Student: What surface does this nanobody cover? The target is an alpha-glucosidase C-terminal domain-containing protein from Microbacterium.

Target sequence: MDVGAPAVFAFRRTLGAQRLLVIANLSSSAVTPHLPEAERDYWRDERPILNNVVGEDRADAALSPWEAKVYAR

Starting binder: QVQLVESGGGSVQAGGSLRLSCAASGKDIYIFFAGWFRQAPGKEREGVAALSDDGSTTYYADSVKGRFTVSLDNAKNTVYLQMNSLKPEDTALYYCAALITPSPPLLGRDFRLYWGQGTQVTVSA

Backbone model:
Amino acid sequence: MDVGAPAVFAFRRTLGAQRLLVIANLSSSAVTPHLPEAERDYWRDERPILNNVVGEDRADAALSPWEAKVYAR
Amino acid sequence: QVQLVESGGGSVQAGGSLRLSCAASGKDIYIFFAGWFRQAPGKEREGVAALSDDGSTTYYADSVKGRFTVSLDNAKNTVYLQMNSLKPEDTALYYCAALITPSPPLLGRDFRLYWGQGTQVTVSA
Repeated sequence: MDVGAPAVFAFRRTLGAQRLLVIANLSSSAVTPHLPEAERDYWRDERPILNNVVGEDRADAALSPWEAKVYAR
Repeated sequence: QVQLVESGGGSVQAGGSLRLSCAASGKDIYIFFAGWFRQAPGKEREGVAALSDDGSTTYYADSVKGRFTVSLDNAKNTVYLQMNSLKPEDTALYYCAALITPSPPLLGRDFRLYWGQGTQVTVSA
């Protein structure tokens, strides 16, 4: 998935009936991912099932340095 | 506990090649994402290369495109960085990082991001 931001790495996976979104900020700066509108809508009401730092719940929110999150639906 | 162990660093002359390895220890684990990062003295850490578990999504910093290749062998739980046409400005401490979960990957309730301790790469003019 192209999120238009350098050092933001994002992709989807399917695990059984679940769909996962993995998003990681691979930099020392806060970065806002450029999610396509359909992805923002799909994940709008979800909270991360895993995150390595305290951050915003929304998938389109700015990521802290080195923040990684996983969403499942 | 999962550990990432880098190897393959060292000193080489400009134009040379090195291959870095990053082995994830532990039983019944799966790597969803892995990447290489580097930090030169006095500079901020930067992303070098990364890939997803199936290789469909890759990242390369502009400074290394065409010279570096990242790959993942999930059977060996090992991430590689092939570095060709090395330049003195590639001199840095290289870290691997990986997003890992217990296998099987179907229920990723314990995804975690792990970092290695780093391996030094020094490129002489």

Tutor: It covers a largely hydrophobic strand surface, including target F9, F11, L15, W66 and V70, with charged R13 alongside. Numbering is sequential along each chain. The structures are computer models, and all binding effects are predicted from them rather than measured.

Student: Binder T57 in CDR2 rests on target F9, and L107 in CDR3 grazes target Q18. Does T57S/L107Y reduce affinity?

Tutor: No, predicted affinity seems steady, so the starting design remains the current lead. S57 meets target F9 and F11, while Y107 finds no lasting partner.

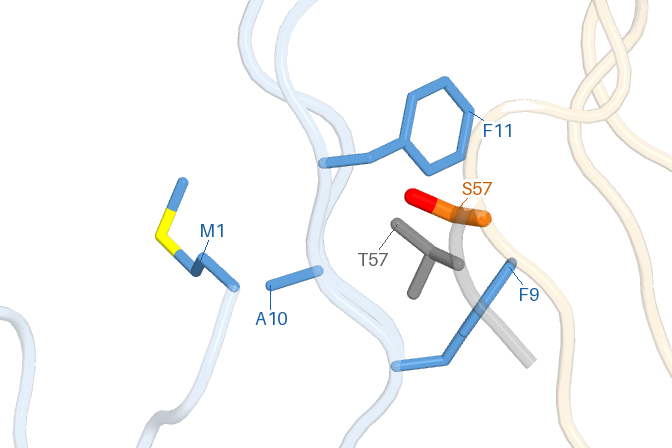
T57S beside target F9 and F11, with the old side chain gray, the new one orange and target residues blue. Dashes in these pictures mark polar contacts in a single prediction; the text follows the consensus of the predictions, so the two can differ.

Student: How does T57S alone, at that F9 contact, compare with the current lead?

Tutor: It matches it closely in predicted affinity and is not kept. Serine still meets target F9, so threonine's methyl seems dispensable.

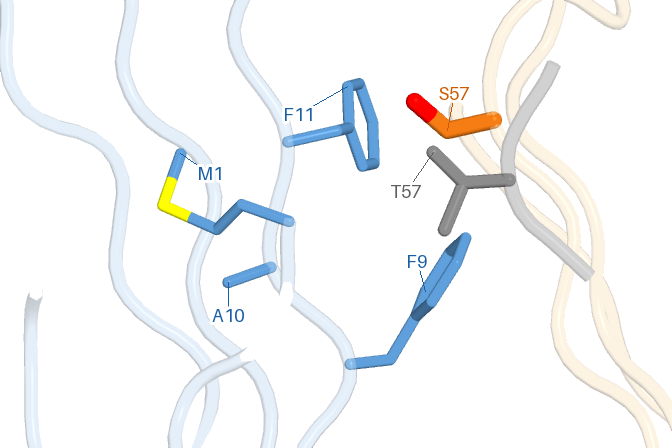
T57S with target M1, F9, A10 and F11.

Student: Binder R109 in CDR3 has no steady target contact. Is R109G enhancing, neutral or detrimental?

Tutor: Enhancing, by prediction, so it becomes the current lead. Glycine makes no contact either, but the pose shifts. In CDR1, F32 trades target L15 for L50 and V70, and F33 gains target A24. A more flexible loop may let these rings settle onto the strands.

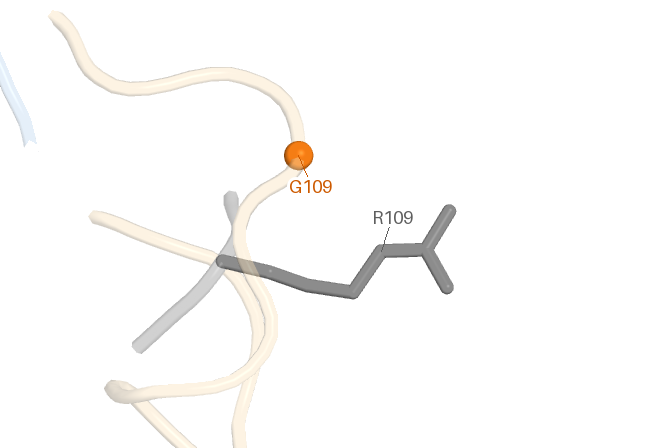
R109G, with the old binder laid onto the new pose.

Student: Neighboring G108 brushes target L50. Which binds more strongly, G108V or the current lead?

Tutor: The current lead, predictions say. The mutant has no reliable pose, so any explanation is tentative, but a side chain may crowd or stiffen the loop.

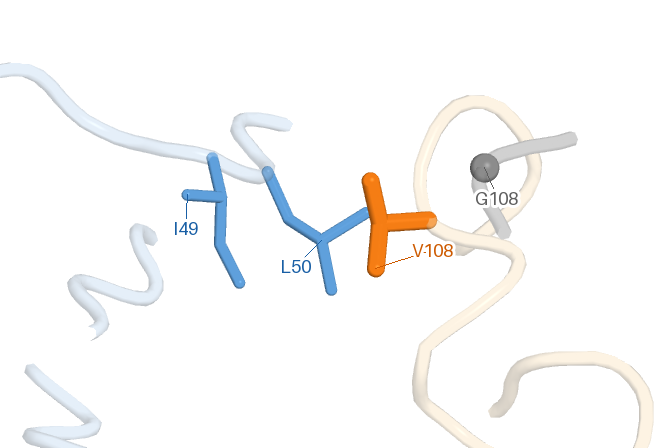
G108V near target I49 and L50.

Student: Binder P104 in CDR3 lacks a steady target partner. Would P104A leave binding unaffected?

Tutor: No, predicted binding drops, and the binder's placement becomes uncertain. Contacts don't explain this, though proline may hold the loop in shape.

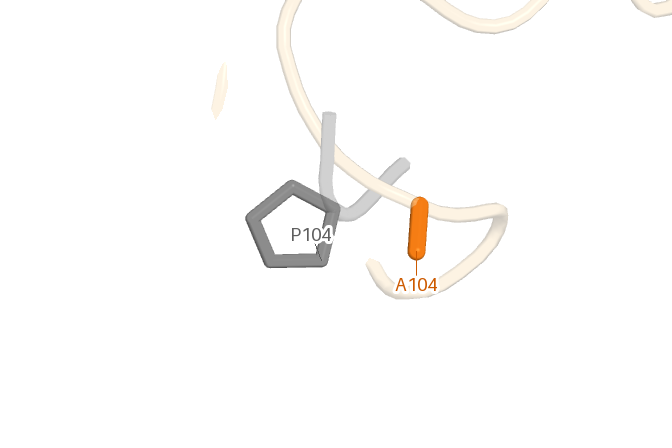
P104A, with no target residue close enough to draw.

Student: Binder L99 in CDR3 lies against target A68. Does L99I reduce affinity?

Tutor: Yes, predicted affinity seems to decrease, and no dependable pose emerges. Isoleucine branches nearer the backbone, which may fit poorly here.

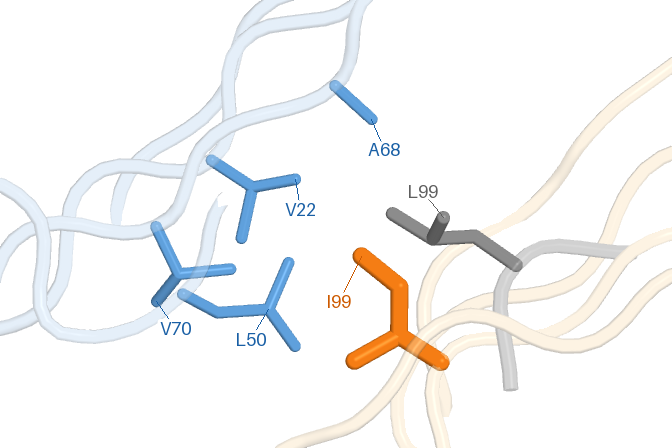
L99I among target V22, L50, A68 and V70.

Student: Back at G108, beside target L50, how does G108A compare?

Tutor: It falls short of the current lead in prediction, again with an uncertain pose. Since even a methyl is unfavorable, this position may need glycine's backbone freedom.

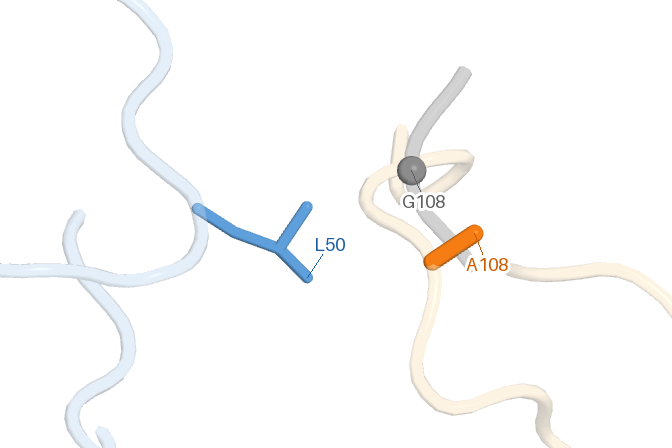
G108A near target L50, with the mutant laid onto the earlier design's pose.

Student: Binder F32 sits against target V22, L50 and V70, while G108 skims L50. How would you classify F32L/G108V?

Tutor: Detrimental, as modelled. The pose shifts, leaving L32 on target R13 and V108 just reaching target Q18. Losing the ring's hydrophobic contacts may hurt, but G108V is unfavorable alone, so leucine's share is unclear.

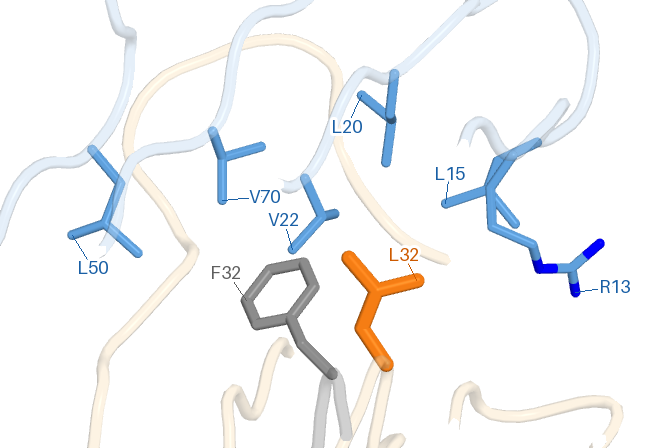
F32L with target R13, L15, L20, V22, L50 and V70.

Student: With R109G in place, binder T57 touches target F9 and F11. How does T57S rank now?

Tutor: The mutant appears stronger in prediction and becomes the current lead. Serine keeps both contacts, binder Y59 gains target A7 and L26, and framework G47 forms a backbone hydrogen bond with that L26. The smaller side chain may allow closer seating, a benefit apparently dependent on the shifted pose.

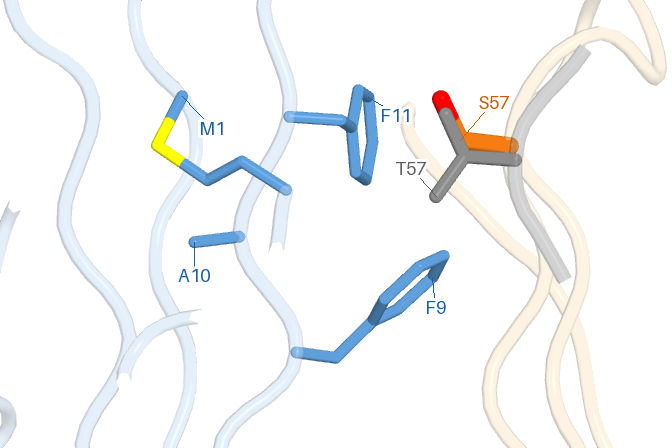
T57S in the R109G binder, beside target F9 and F11.

Student: Binder R112 in CDR3 only grazes target N52. Would R112D leave binding unaffected?

Tutor: No, binding is predicted to rise, and the substitution is kept. D112 nestles against target N52 and hydrogen-bonds to it. A short carboxylate probably suits that amide better than a long, mobile arginine does.

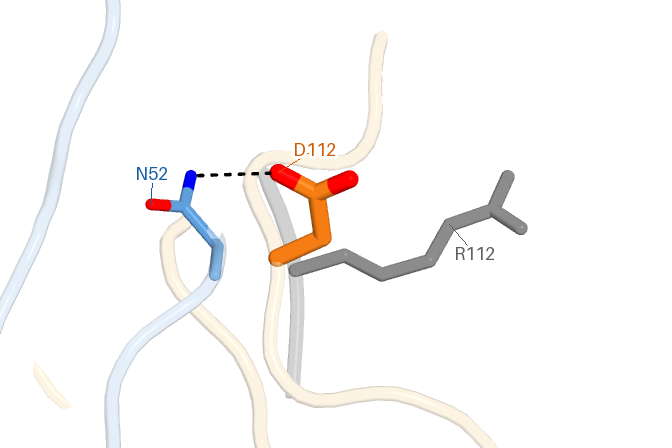
R112D beside target N52.

Student: Binder F111 in CDR3 spans target L50, N51, N52, A68, K69 and V70. Does F111I reduce affinity?

Tutor: Yes, computed affinity seems to decrease. Isoleucine retains target L50 through N52 but loses A68 through V70. Binder P105 gains target L15 and binder L106 gains target Q18, apparently too little compensation in this background.

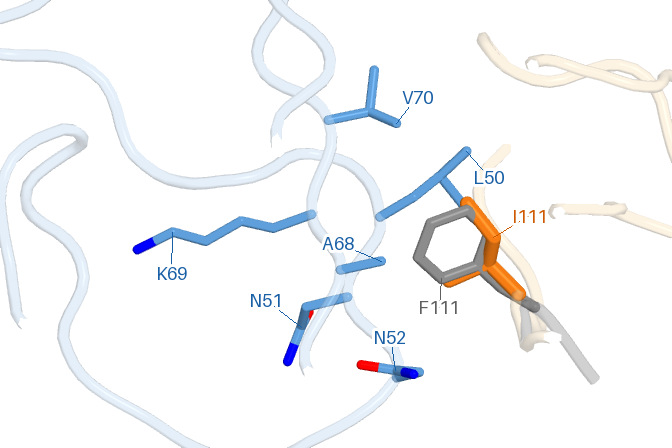
F111I with target L50 through N52 and A68 through V70.

Student: In the current lead, P105 in CDR3 makes no steady target contact. How does P105L compare?

Tutor: Predicted affinity matches closely, so the current lead stays. Leucine also finds no partner, which may be why little changes.

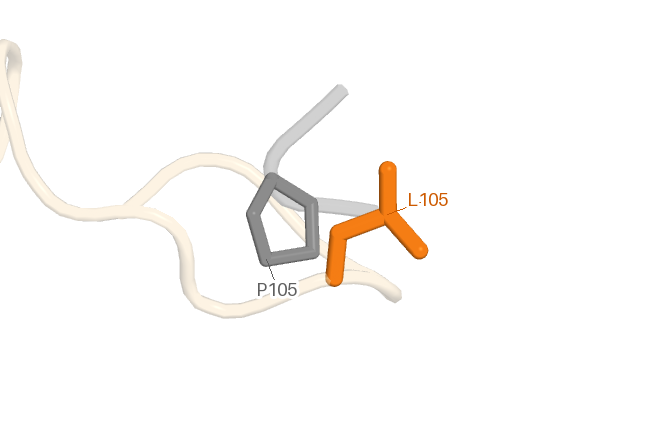
P105L, with no target residue close enough to draw.

Student: How would you classify P105L/F111I, pairing that noncontacting proline's replacement with loss of the ring over target L50 and V70?

Tutor: Strongly detrimental, by prediction. L105 stays unengaged, and I111 holds only target L50 and N51. The pose shifts, separating binder Y30 from target L15, binder R45 from target W66, and binder G47 from target L26. Perhaps the loop tolerates losing proline only while the ring anchors it.

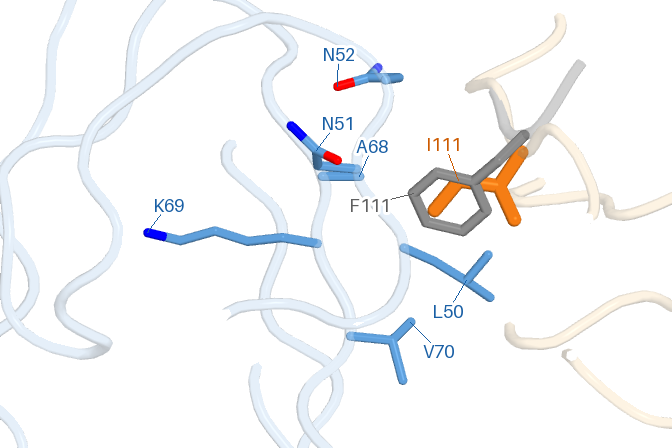
F111I in the P105L/F111I mutant, near target L50, N51 and V70.

Student: Binder F32 still covers target V22, L50 and V70. Which ranks higher, F32I or the current lead?

Tutor: The current lead is predicted to bind far more strongly. I32 merely brushes target F11 and V22, while binder Y30 loses target L15 and binder T101 loses target L50. As with leucine, a smaller aliphatic side chain seems unable to fill this hydrophobic patch.

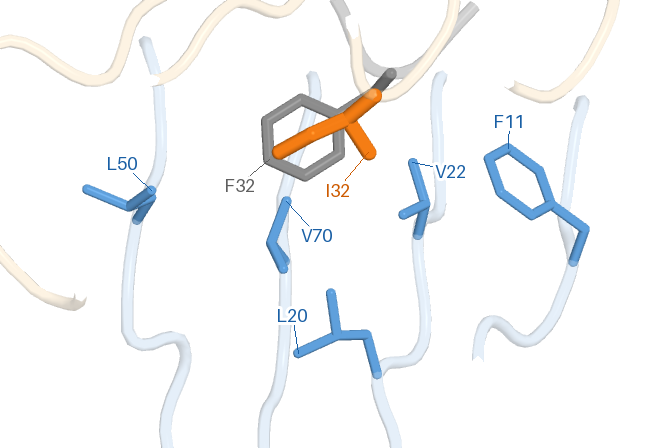
F32I among target F11, L20, V22, L50 and V70.

Student: Binder Y30 in CDR1 hydrogen-bonds to target R13 and leans on target L15. Would Y30N leave binding unaffected?

Tutor: No, predicted binding drops sharply. Asparagine keeps neither contact, and binder D54 loses its salt bridge to target R13. Tyrosine's reach may help position that arginine.

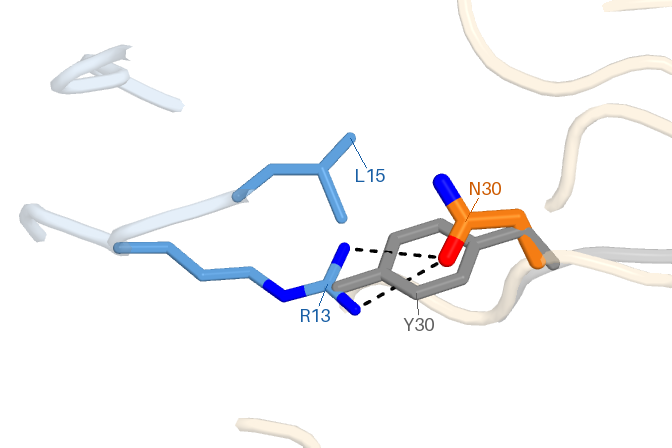
Y30N near target R13 and L15.

Student: Binder A34 in CDR1 has no steady target contact, and F111 covers target L50 through N52 and A68 through V70. Does A34T/F111I reduce affinity?

Tutor: No, predicted affinity seems to increase, and both substitutions are kept. T34 has no target partner and I111 retains L50 through N52, while binder L106 gains target L15, Q18 and L20. Since F111I alone is unfavorable, threonine seems to tip the balance, perhaps by repositioning CDR3. Its effect without F111I is unknown.

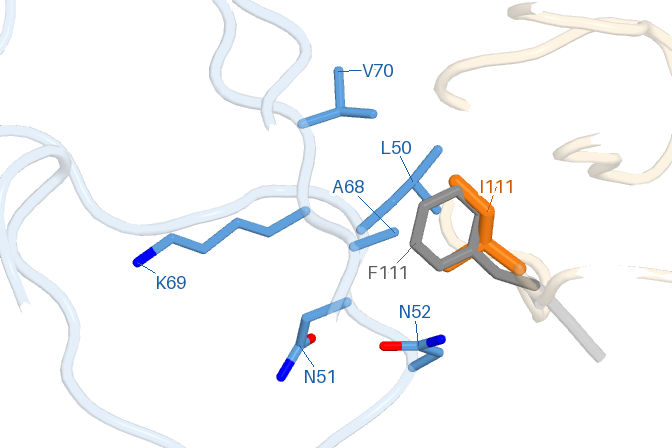
F111I in the A34T/F111I mutant, near target L50, N51 and N52.

Student: Which design is best overall?

Tutor: That one, carrying A34T/T57S/R109G/F111I/R112D. Its modelled interface is confident, and its predicted binding is far better than the starting design's.

Final binder: QVQLVESGGGSVQAGGSLRLSCAASGKDIYIFFTGWFRQAPGKEREGVAALSDDGSSTYYADSVKGRFTVSLDNAKNTVYLQMNSLKPEDTALYYCAALITPSPPLLGGDIDLYWGQGTQVTVSA

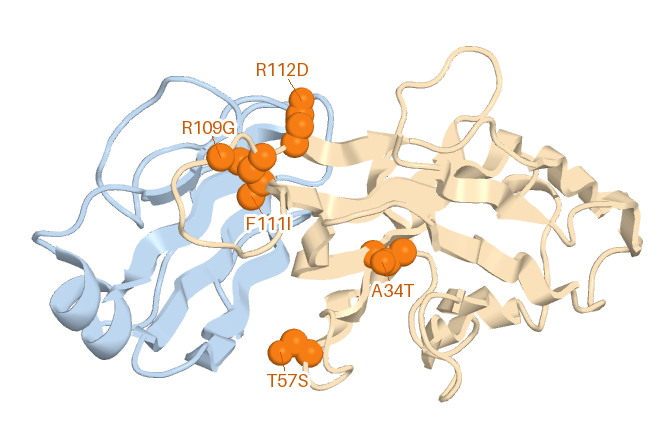
The final complex, with the target pale blue, the binder pale orange and side chains that differ from the start as orange spheres.

Student: So what does this target want from a binder?

Tutor: The predictions favor aromatic rings on its hydrophobic strands: binder F32 over target V22, L50 and V70, and binder F33 and Y59 around target F9 and L26. Framework F37, R45 and W115 meet target W66. Polar partners matter too, with binder Y30, D53 and D54 at target R13, and D112 at target N52.

On the binder, they also favor glycine at 108 and 109, a small serine at 57 once G109 is present, leucine at 99 and proline at 104. They argue against shrinking Y30 or F32, adding a side chain at 108, or using isoleucine at 111 without threonine at 34.